How does a small protein grip a surface that mixes greasy side chains with charges and exposed backbone? The target, a DUF971 domain-containing protein from the Bacteroidota/Chlorobiota group, offers such a site on its helices and loops. Burying nonpolar atoms generally pays, but polar groups stripped of water need new partners.

Target: MHPLNFEQPSPELLAIRWQDETTSTISTTLLRQHCPCTNCRSNAHLIPTNGRSLLTQSMTTIRELVLIGSRQLQIIWEDGHQWGLYSWEMLRTLADQKLPGPEPNPPRRGG

Starting binder: NREEIEEAIRNMRWLLASMPEYSSELIRKFNRIIEKPGVSEKDFEELYRLIPNPPQRETFRLMVREFLRLARAQ

In silico complex, binder last:
């Protein structure tokens, strides 16, 4: 299954339209937390489960998406990290682990 | 407060752990520096030299400055 298009509906989300016309939406924080490069995989125990912070914003902000061959996406992050190559299967797996659609009315204001 | 300091430390560890230059020796040096009484930015300068990628080094420098700000406020 190949992607047809990559878009960001917001700086925190990556949307992928697939060959079968389905769409996956993945948080950029989740993408960074599961970066498949050797260092991130080897040091997964050091990766925070809550990666949302003003100081980590550059680590979870995409600077560039690069297609590598026919099967992988390189993500270049604003903090300069660029060594993760995401397969299409990995992207689908990460998207499938998302909760079904957003809750219709979040009950709490931020704070 | 202490939660903010602990979060700052976790974020710095995350950035260091993502680098190709990461090693057990690097993280041990980092841990010793953050535990120093009266720690200052000068104590981190040798770590900056071990981060050859300029955007990563600048991001780490900003994280260090926030950690120091929080530590001084306590």
């Amino acid at each position: 299954m190949h992607p047809l298009n990559f878009e960001q509906p917001s700086p925190e989300l990556l949307a992928i339209r697939w060959q079968d016309e389905t769409t996956s939406t993945i948080s950029t924080t989740l993408l960074r937390q599961h970066c498949p490069c050797t260092n991130c995989r080897s040091n997964a125990h050091l990766i925070p489960t809550n990666g949302r912070s003003l100081l980590t914003q550059s680590m979870t902000t995409i600077r560039e998406l690069v297609l590598i061959g026919s099967r992988q996406l390189q993500i270049i992050w604003e903090d300069g990290h660029q060594w993760g190559l995401y397969s299409w299967e990995m992207l689908r797996t990460l998207a499938d682990q998302k909760l079904p659609g957003p809750e219709p009315n979040p009950p709490r204001r931020g704070g | 407060n202490r939660e903010e300091i602990e979060e700052a430390i976790r974020n710095m560890r995350w950035l260091l752990a993502s680098m190709p230059e990461y090693s057990s020796e690097l993280i041990r040096k980092f841990n010793r520096i953050i535990e120093k009484p009266g720690v200052s930015e000068k104590d981190f300068e040798e770590l900056y030299r071990l981060i050859p990628n300029p955007p990563q080094r600048e991001t780490f420098r900003l994280m260090v400055r926030e950690f120091l700000r929080l530590a001084r406020a306590q």

All structures and effects here come from computation, and none from experiment. Each mutant carries replacements in the binder and is compared with the parent, the best design so far.

At the outset, binder helix 1 lays Trp14 against target Arg32, Gln33, Ile47, Pro48, Gly51, Thr56 and Met59. Binder helix 4 reaches target Leu55 and the loop around Asp79.

## Helices 1 and 4

What does Glu7Met + Pro55Arg + Gln56Met + Ala71Ile do? The calculation favors it, and it becomes the parent. Pro55 lay against target Asp79 and Gly80; arginine forms a salt bridge with target Glu78, though near the like charge of Arg63. Met56 keeps glutamine's backbone hydrogen bond to target Asp79 and its packing on Trp83, adding Gly80. Met7 and Ile71 make no lasting contact. No single replacement can be credited.

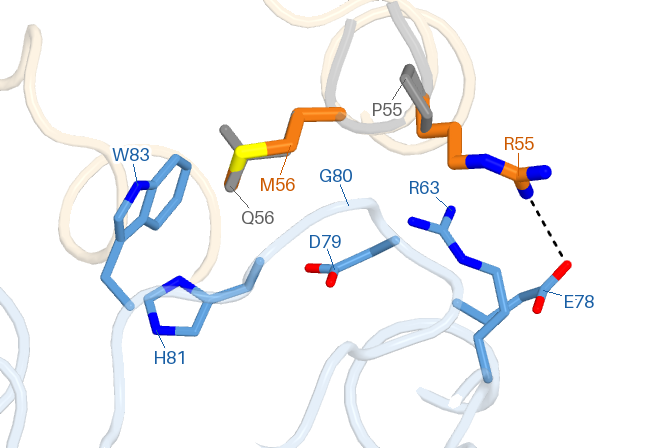
Pro55Arg + Gln56Met near target Arg63, Glu78, Asp79 and Trp83, with old side chains gray, new ones orange and target residues blue. The close-ups each come from a single predicted structure, whose polar contacts are dashed; the description keeps to bonds found in a majority of the models.

## Position 40

Does Ser40Thr matter? It is strongly disfavored, leaving no reliable binding mode. Ser40 sits in a binder loop without steady target contact, so the contacts offer no explanation.

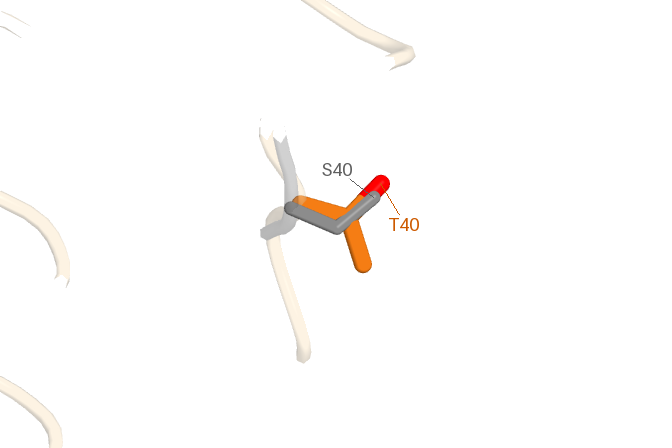
Ser40Thr overlaid on the parent's pose, with no target residue near enough to draw.

## Branched and aromatic side chains

How does Leu15Ile + Met19Val + Arg55Tyr + Met63Ile fare? The calculation strongly disfavors it and cannot place the binder confidently. Leu15 and Met63 had packed on target Met59 and Leu55, respectively. Tyrosine cannot form Arg55's salt bridge, and branching near the backbone may strain the helices, but the causes cannot be separated.

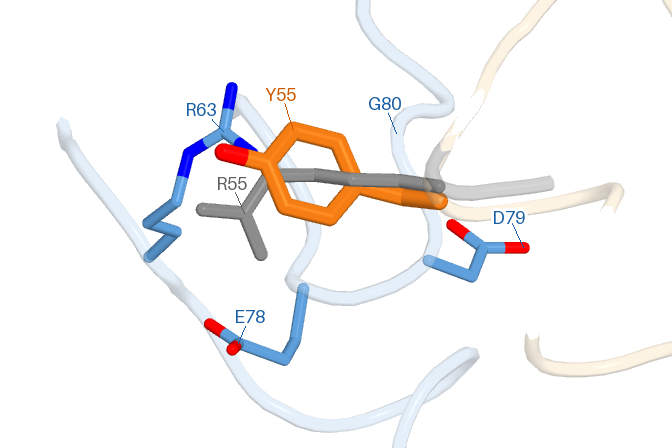
Arg55Tyr overlaid on the parent's pose, beside target Arg63, Glu78, Asp79 and Gly80.

## Position 19

What follows from Met19Asn? The calculation is indifferent, so the parent stays. Both residues in this binder loop hydrogen-bond to target Asn39 through their backbone, which probably explains the tolerance.

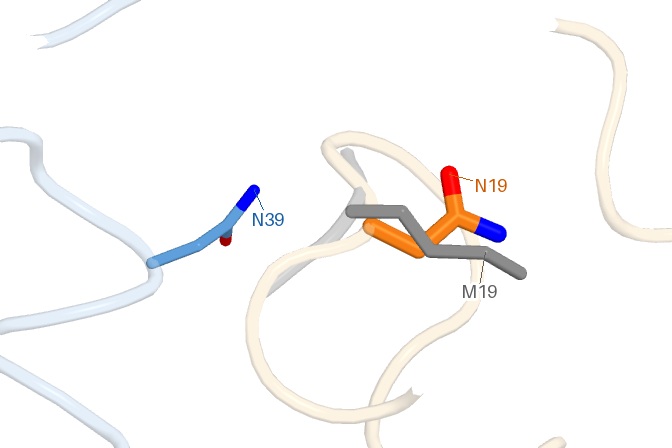
Met19Asn beside target Asn39.

## Position 17

Is there room for Ala17Glu? This mutant is heavily disfavored, with no dependable pose. Ala17, in helix 1, nestles against target Asn43 and Leu46 while its backbone hydrogen-bonds to Asn43. A long, charged side chain plausibly crowds that close approach.

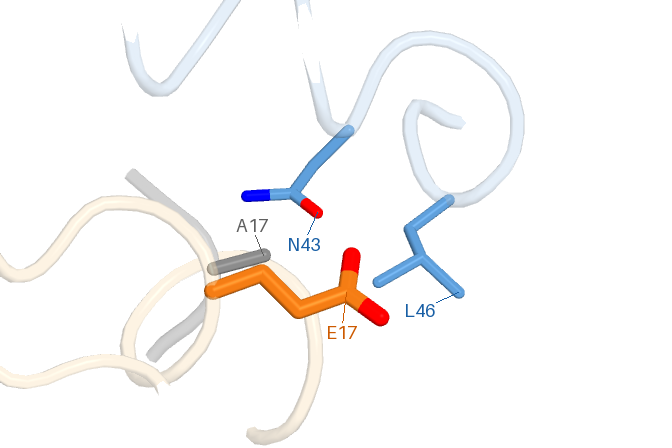
Ala17Glu overlaid on the parent's pose, near target Asn43 and Leu46.

## Position 11

What about Asn11Val? It is favored and becomes the parent. Asparagine hydrogen-bonded to target Ser53 and touched Thr56; valine gives up the bond but packs on both Leu55 and Thr56. Compact nonpolar packing seems worth more at this point on helix 1.

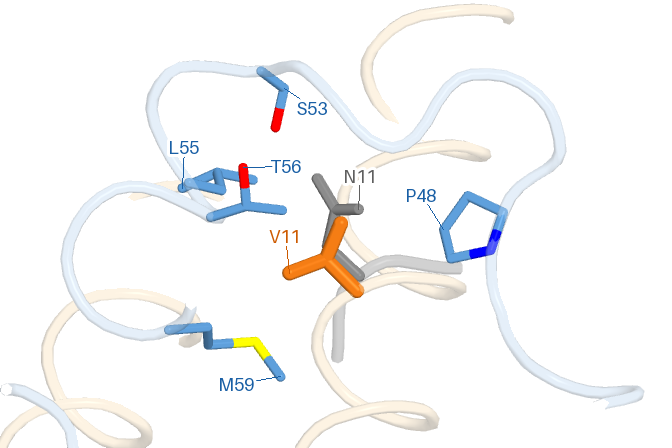
Asn11Val among target Ser53, Leu55 and Thr56.

## Position 59

How is Thr59Asn received? The calculation disfavors it. In helix 4, asparagine keeps threonine's contact with target Asp79 and adds a hydrogen bond to Ser58. The contacts do not explain the decline, but an extra hydrogen bond evidently guarantees nothing.

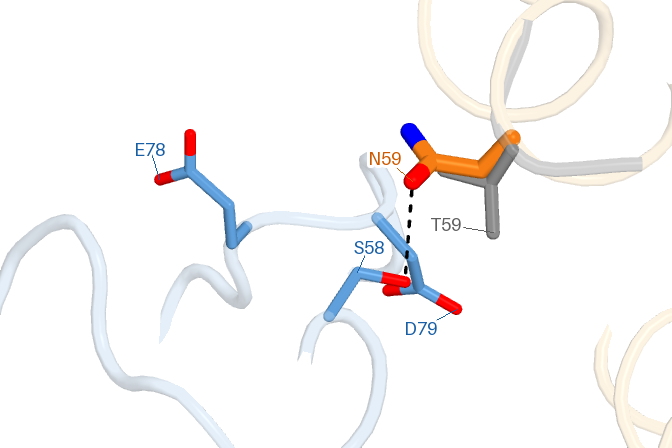
Thr59Asn near target Ser58, Glu78 and Asp79.

## Position 55

What does Arg55Asn change? It is neither favored nor disfavored, and arginine stays. The shorter asparagine only grazes the target, losing both the salt bridge to Glu78 and the like-charge approach to Arg63. Those effects may roughly cancel.

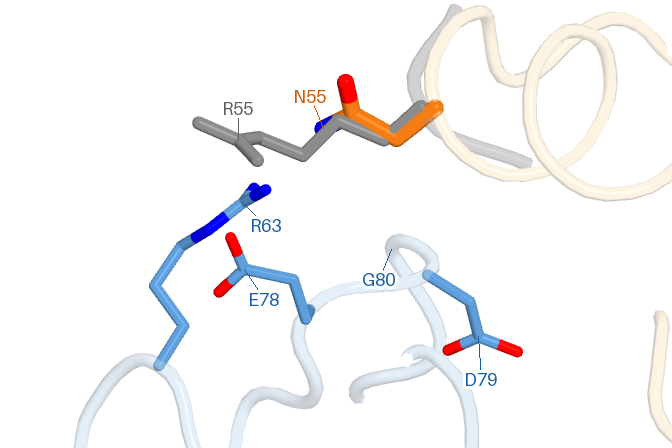
Arg55Asn facing target Arg63, Glu78, Asp79 and Gly80.

## Position 63

Can helix 4 take Met63Ser? The calculation comes out strongly against it. Methionine packed on target Leu55 and Met59, whereas serine makes no steady contact. Binder Val11 and Trp14 also lose some packing, suggesting that the long nonpolar side chain supports a shared hydrophobic cluster.

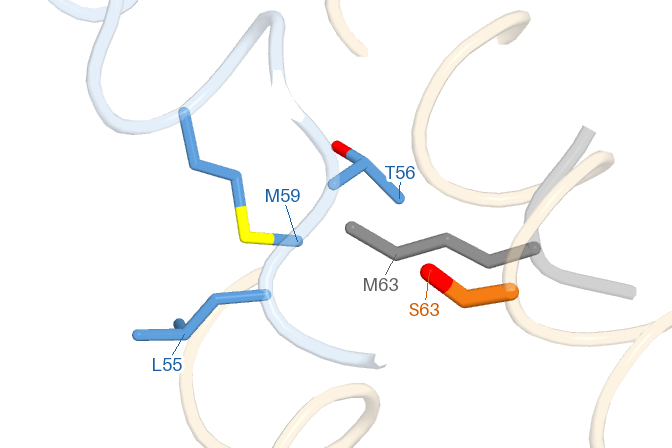
Met63Ser opposite target Leu55, Thr56 and Met59.

## Position 8

What happens with Ala8Tyr? It is sharply disfavored. Alanine skimmed target Leu55, and tyrosine merely skims Leu54 and Thr56. Binder Val11 trades target Thr56 for Leu54 and Met59, while binder Trp14 loses Gln33 and Pro48. The ring probably nudges helix 1 out of position.

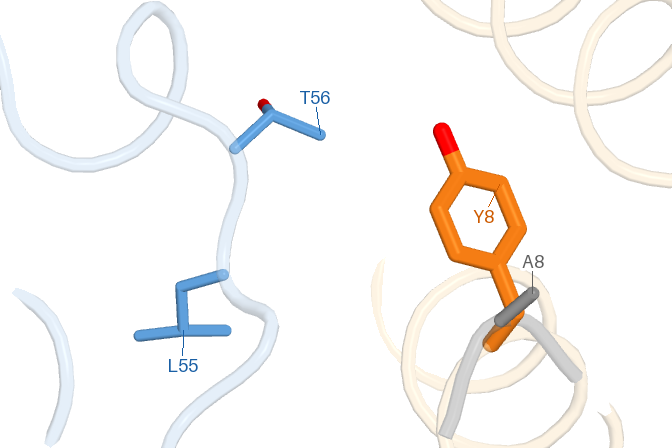
Ala8Tyr near target Leu55 and Thr56.

## Position 7

Where does Met7Gln lead? Favored by the calculation, it becomes the parent. Methionine had come to rest on target Pro48; glutamine instead hydrogen-bonds to the backbone of target Asn50. Binder Trp14 and Ala17 pick up target Gly51 and Leu46, respectively, so the amide may help seat helix 1.

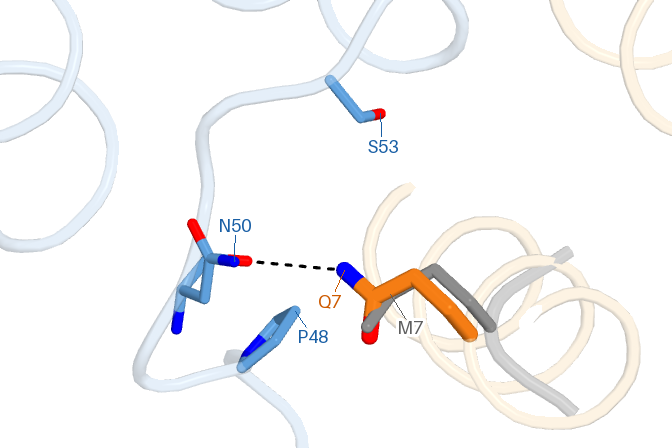
Met7Gln near target Pro48, Asn50 and Ser53.

## Around the nonpolar contacts

How does Val11Ile + Leu15Tyr + Pro20Ile + Glu66Lys compare? It is strongly disfavored, and its placement is uncertain. The original residues packed on target Leu55, Thr56, Met59 and Trp83. Added bulk could disturb that fit, though no replacement is individually implicated.

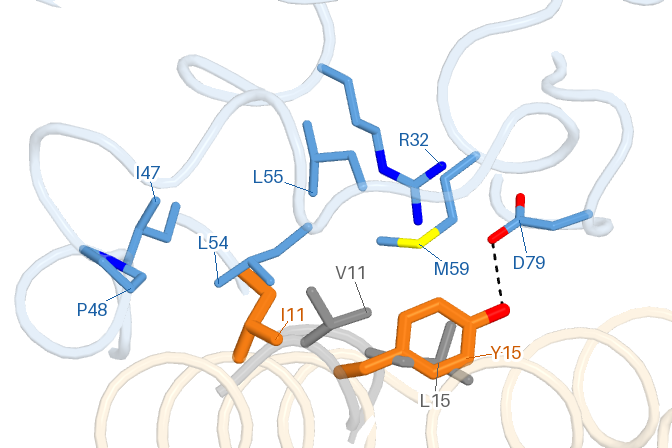
Val11Ile + Leu15Tyr near target Pro48, Leu55, Met59 and Asp79.

## The end of helix 1 and beyond

What comes of Ser18Gln + Met19Tyr + Tyr22Phe + Arg55Met? The calculation heavily disfavors it, finding no trustworthy arrangement. Ser18 hydrogen-bonded to target Arg32 and, through backbone, to His81; Tyr22 lay on target Asn43. Glutamine may be too long for serine's place, but the accompanying replacements leave that unproven.

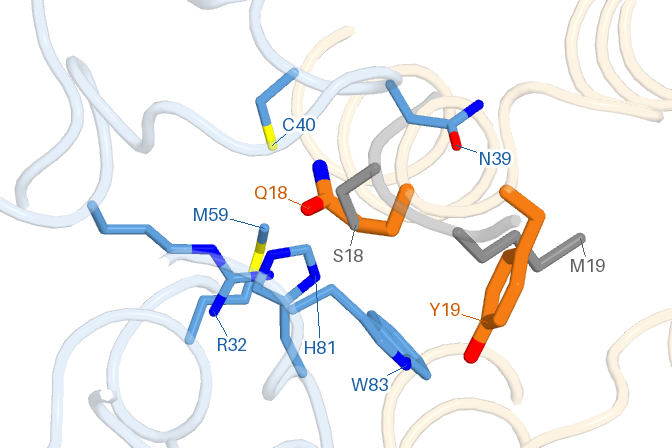
Ser18Gln + Met19Tyr overlaid on the parent's pose, near target Arg32, Asn39, His81 and Trp83.

## Across the interface

And Leu15Phe + Tyr22Ile + Met56Lys + Glu66Ser? This combination is strongly disfavored, without a credible pose. It puts a ring where Leu15 met target Met59 and a charge where Met56 met target Gly80 and Trp83. Either could hurt, as could the other replacements.

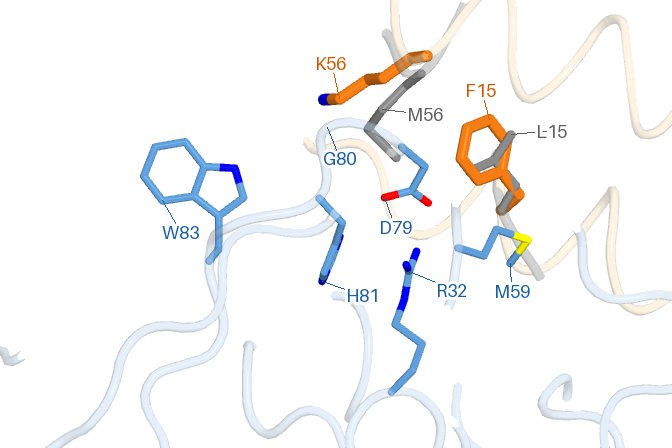
Met56Lys + Leu15Phe near target Met59, Asp79, Gly80 and Trp83.

## Positions 11, 15, 53 and 62

How does Val11Leu + Leu15Tyr + Asn53Asp + Leu62Val turn out? It is disfavored by a wide margin. Leu11 moves from target Leu55 and Thr56 to Pro48 and Leu54. Tyr15 keeps target Met59 and gains a hydrogen bond to Asp79, while binder positions 53 and 62 still make little or no contact. Binder Gln7 loses its hydrogen bond, and Trp14 exchanges target Gln33 and Pro48 for Leu46 and Leu55. Together, the replacements appear to shift helix 1.

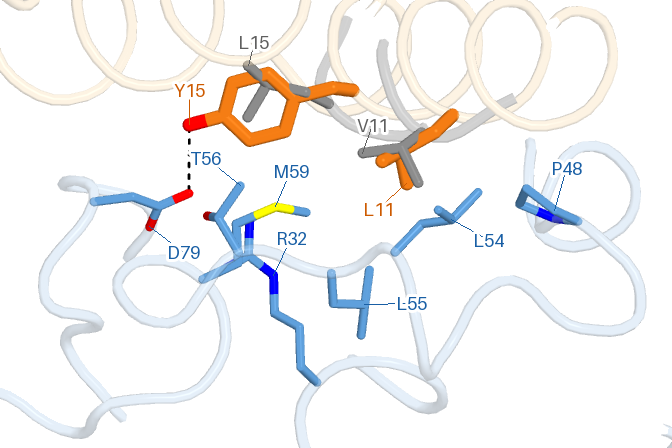
Val11Leu + Leu15Tyr near target Pro48, Leu54, Leu55, Met59 and Asp79.

## Position 20

What is the effect of Pro20Phe? The calculation strongly disfavors it. Proline packed on target Trp83, which phenylalanine only brushes, and binder Trp14, Ala17 and Tyr22 all lose contacts. Proline's rigid ring may shape this loop as well as fit the tryptophan.

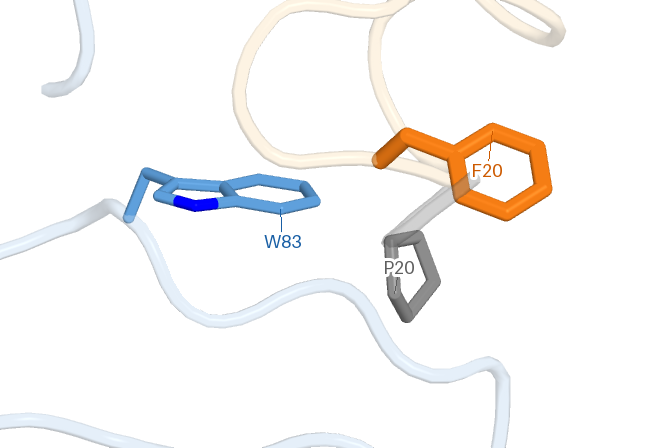
Pro20Phe beside target Trp83, with the parent overlaid on the mutant's pose.

## Position 66

Does Glu66Ala make a difference? The calculation rates it about level, so the parent stays. Glutamate, in helix 4, packed on target Leu55; alanine hardly reaches it, and binder Met63 loses that contact too. The glutamate seems dispensable.

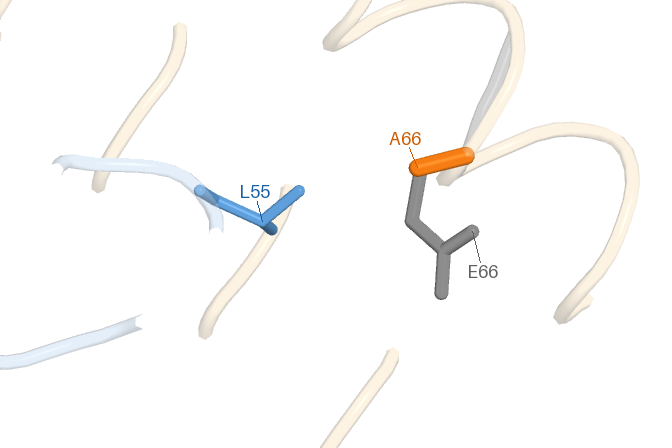
Glu66Ala beside target Leu55.

## What this target wants

The best design carries Glu7Gln + Asn11Val + Pro55Arg + Gln56Met + Ala71Ile. The calculation favors it greatly over the start and models its interface confidently.

Final binder: NREEIEQAIRVMRWLLASMPEYSSELIRKFNRIIEKPGVSEKDFEELYRLIPNPRMRETFRLMVREFLRLIRAQ

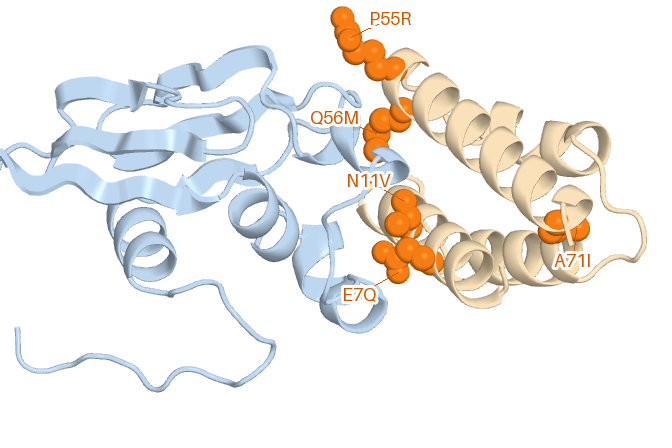
The final complex, with target pale blue, binder pale orange and side chains differing from the start as orange spheres.

The predictions favor a nonpolar cluster against target Leu55, Thr56 and Met59, with compact valine at binder position 11 and long methionine at 63. Binder Trp14 makes the broadest contact, though it was never replaced; Leu15 and Ser18 were replaced only in disfavored combinations.

Around that cluster, the predictions favor a binder amide at 7 for the target's Asn50 backbone, small alanine at 17 against target Asn43 and Leu46, and proline at 20 against target Trp83. Binder Met19 and Met56 supply backbone hydrogen bonds to target Asn39 and Asp79. Binder positions 19, 55 and 66 each tolerate a shorter side chain.

The calculation advises against binder rings at 8 or 20 as large as tyrosine or phenylalanine, glutamate at 17, serine at 63, asparagine at 59 and, for unexplained reasons, threonine at 40.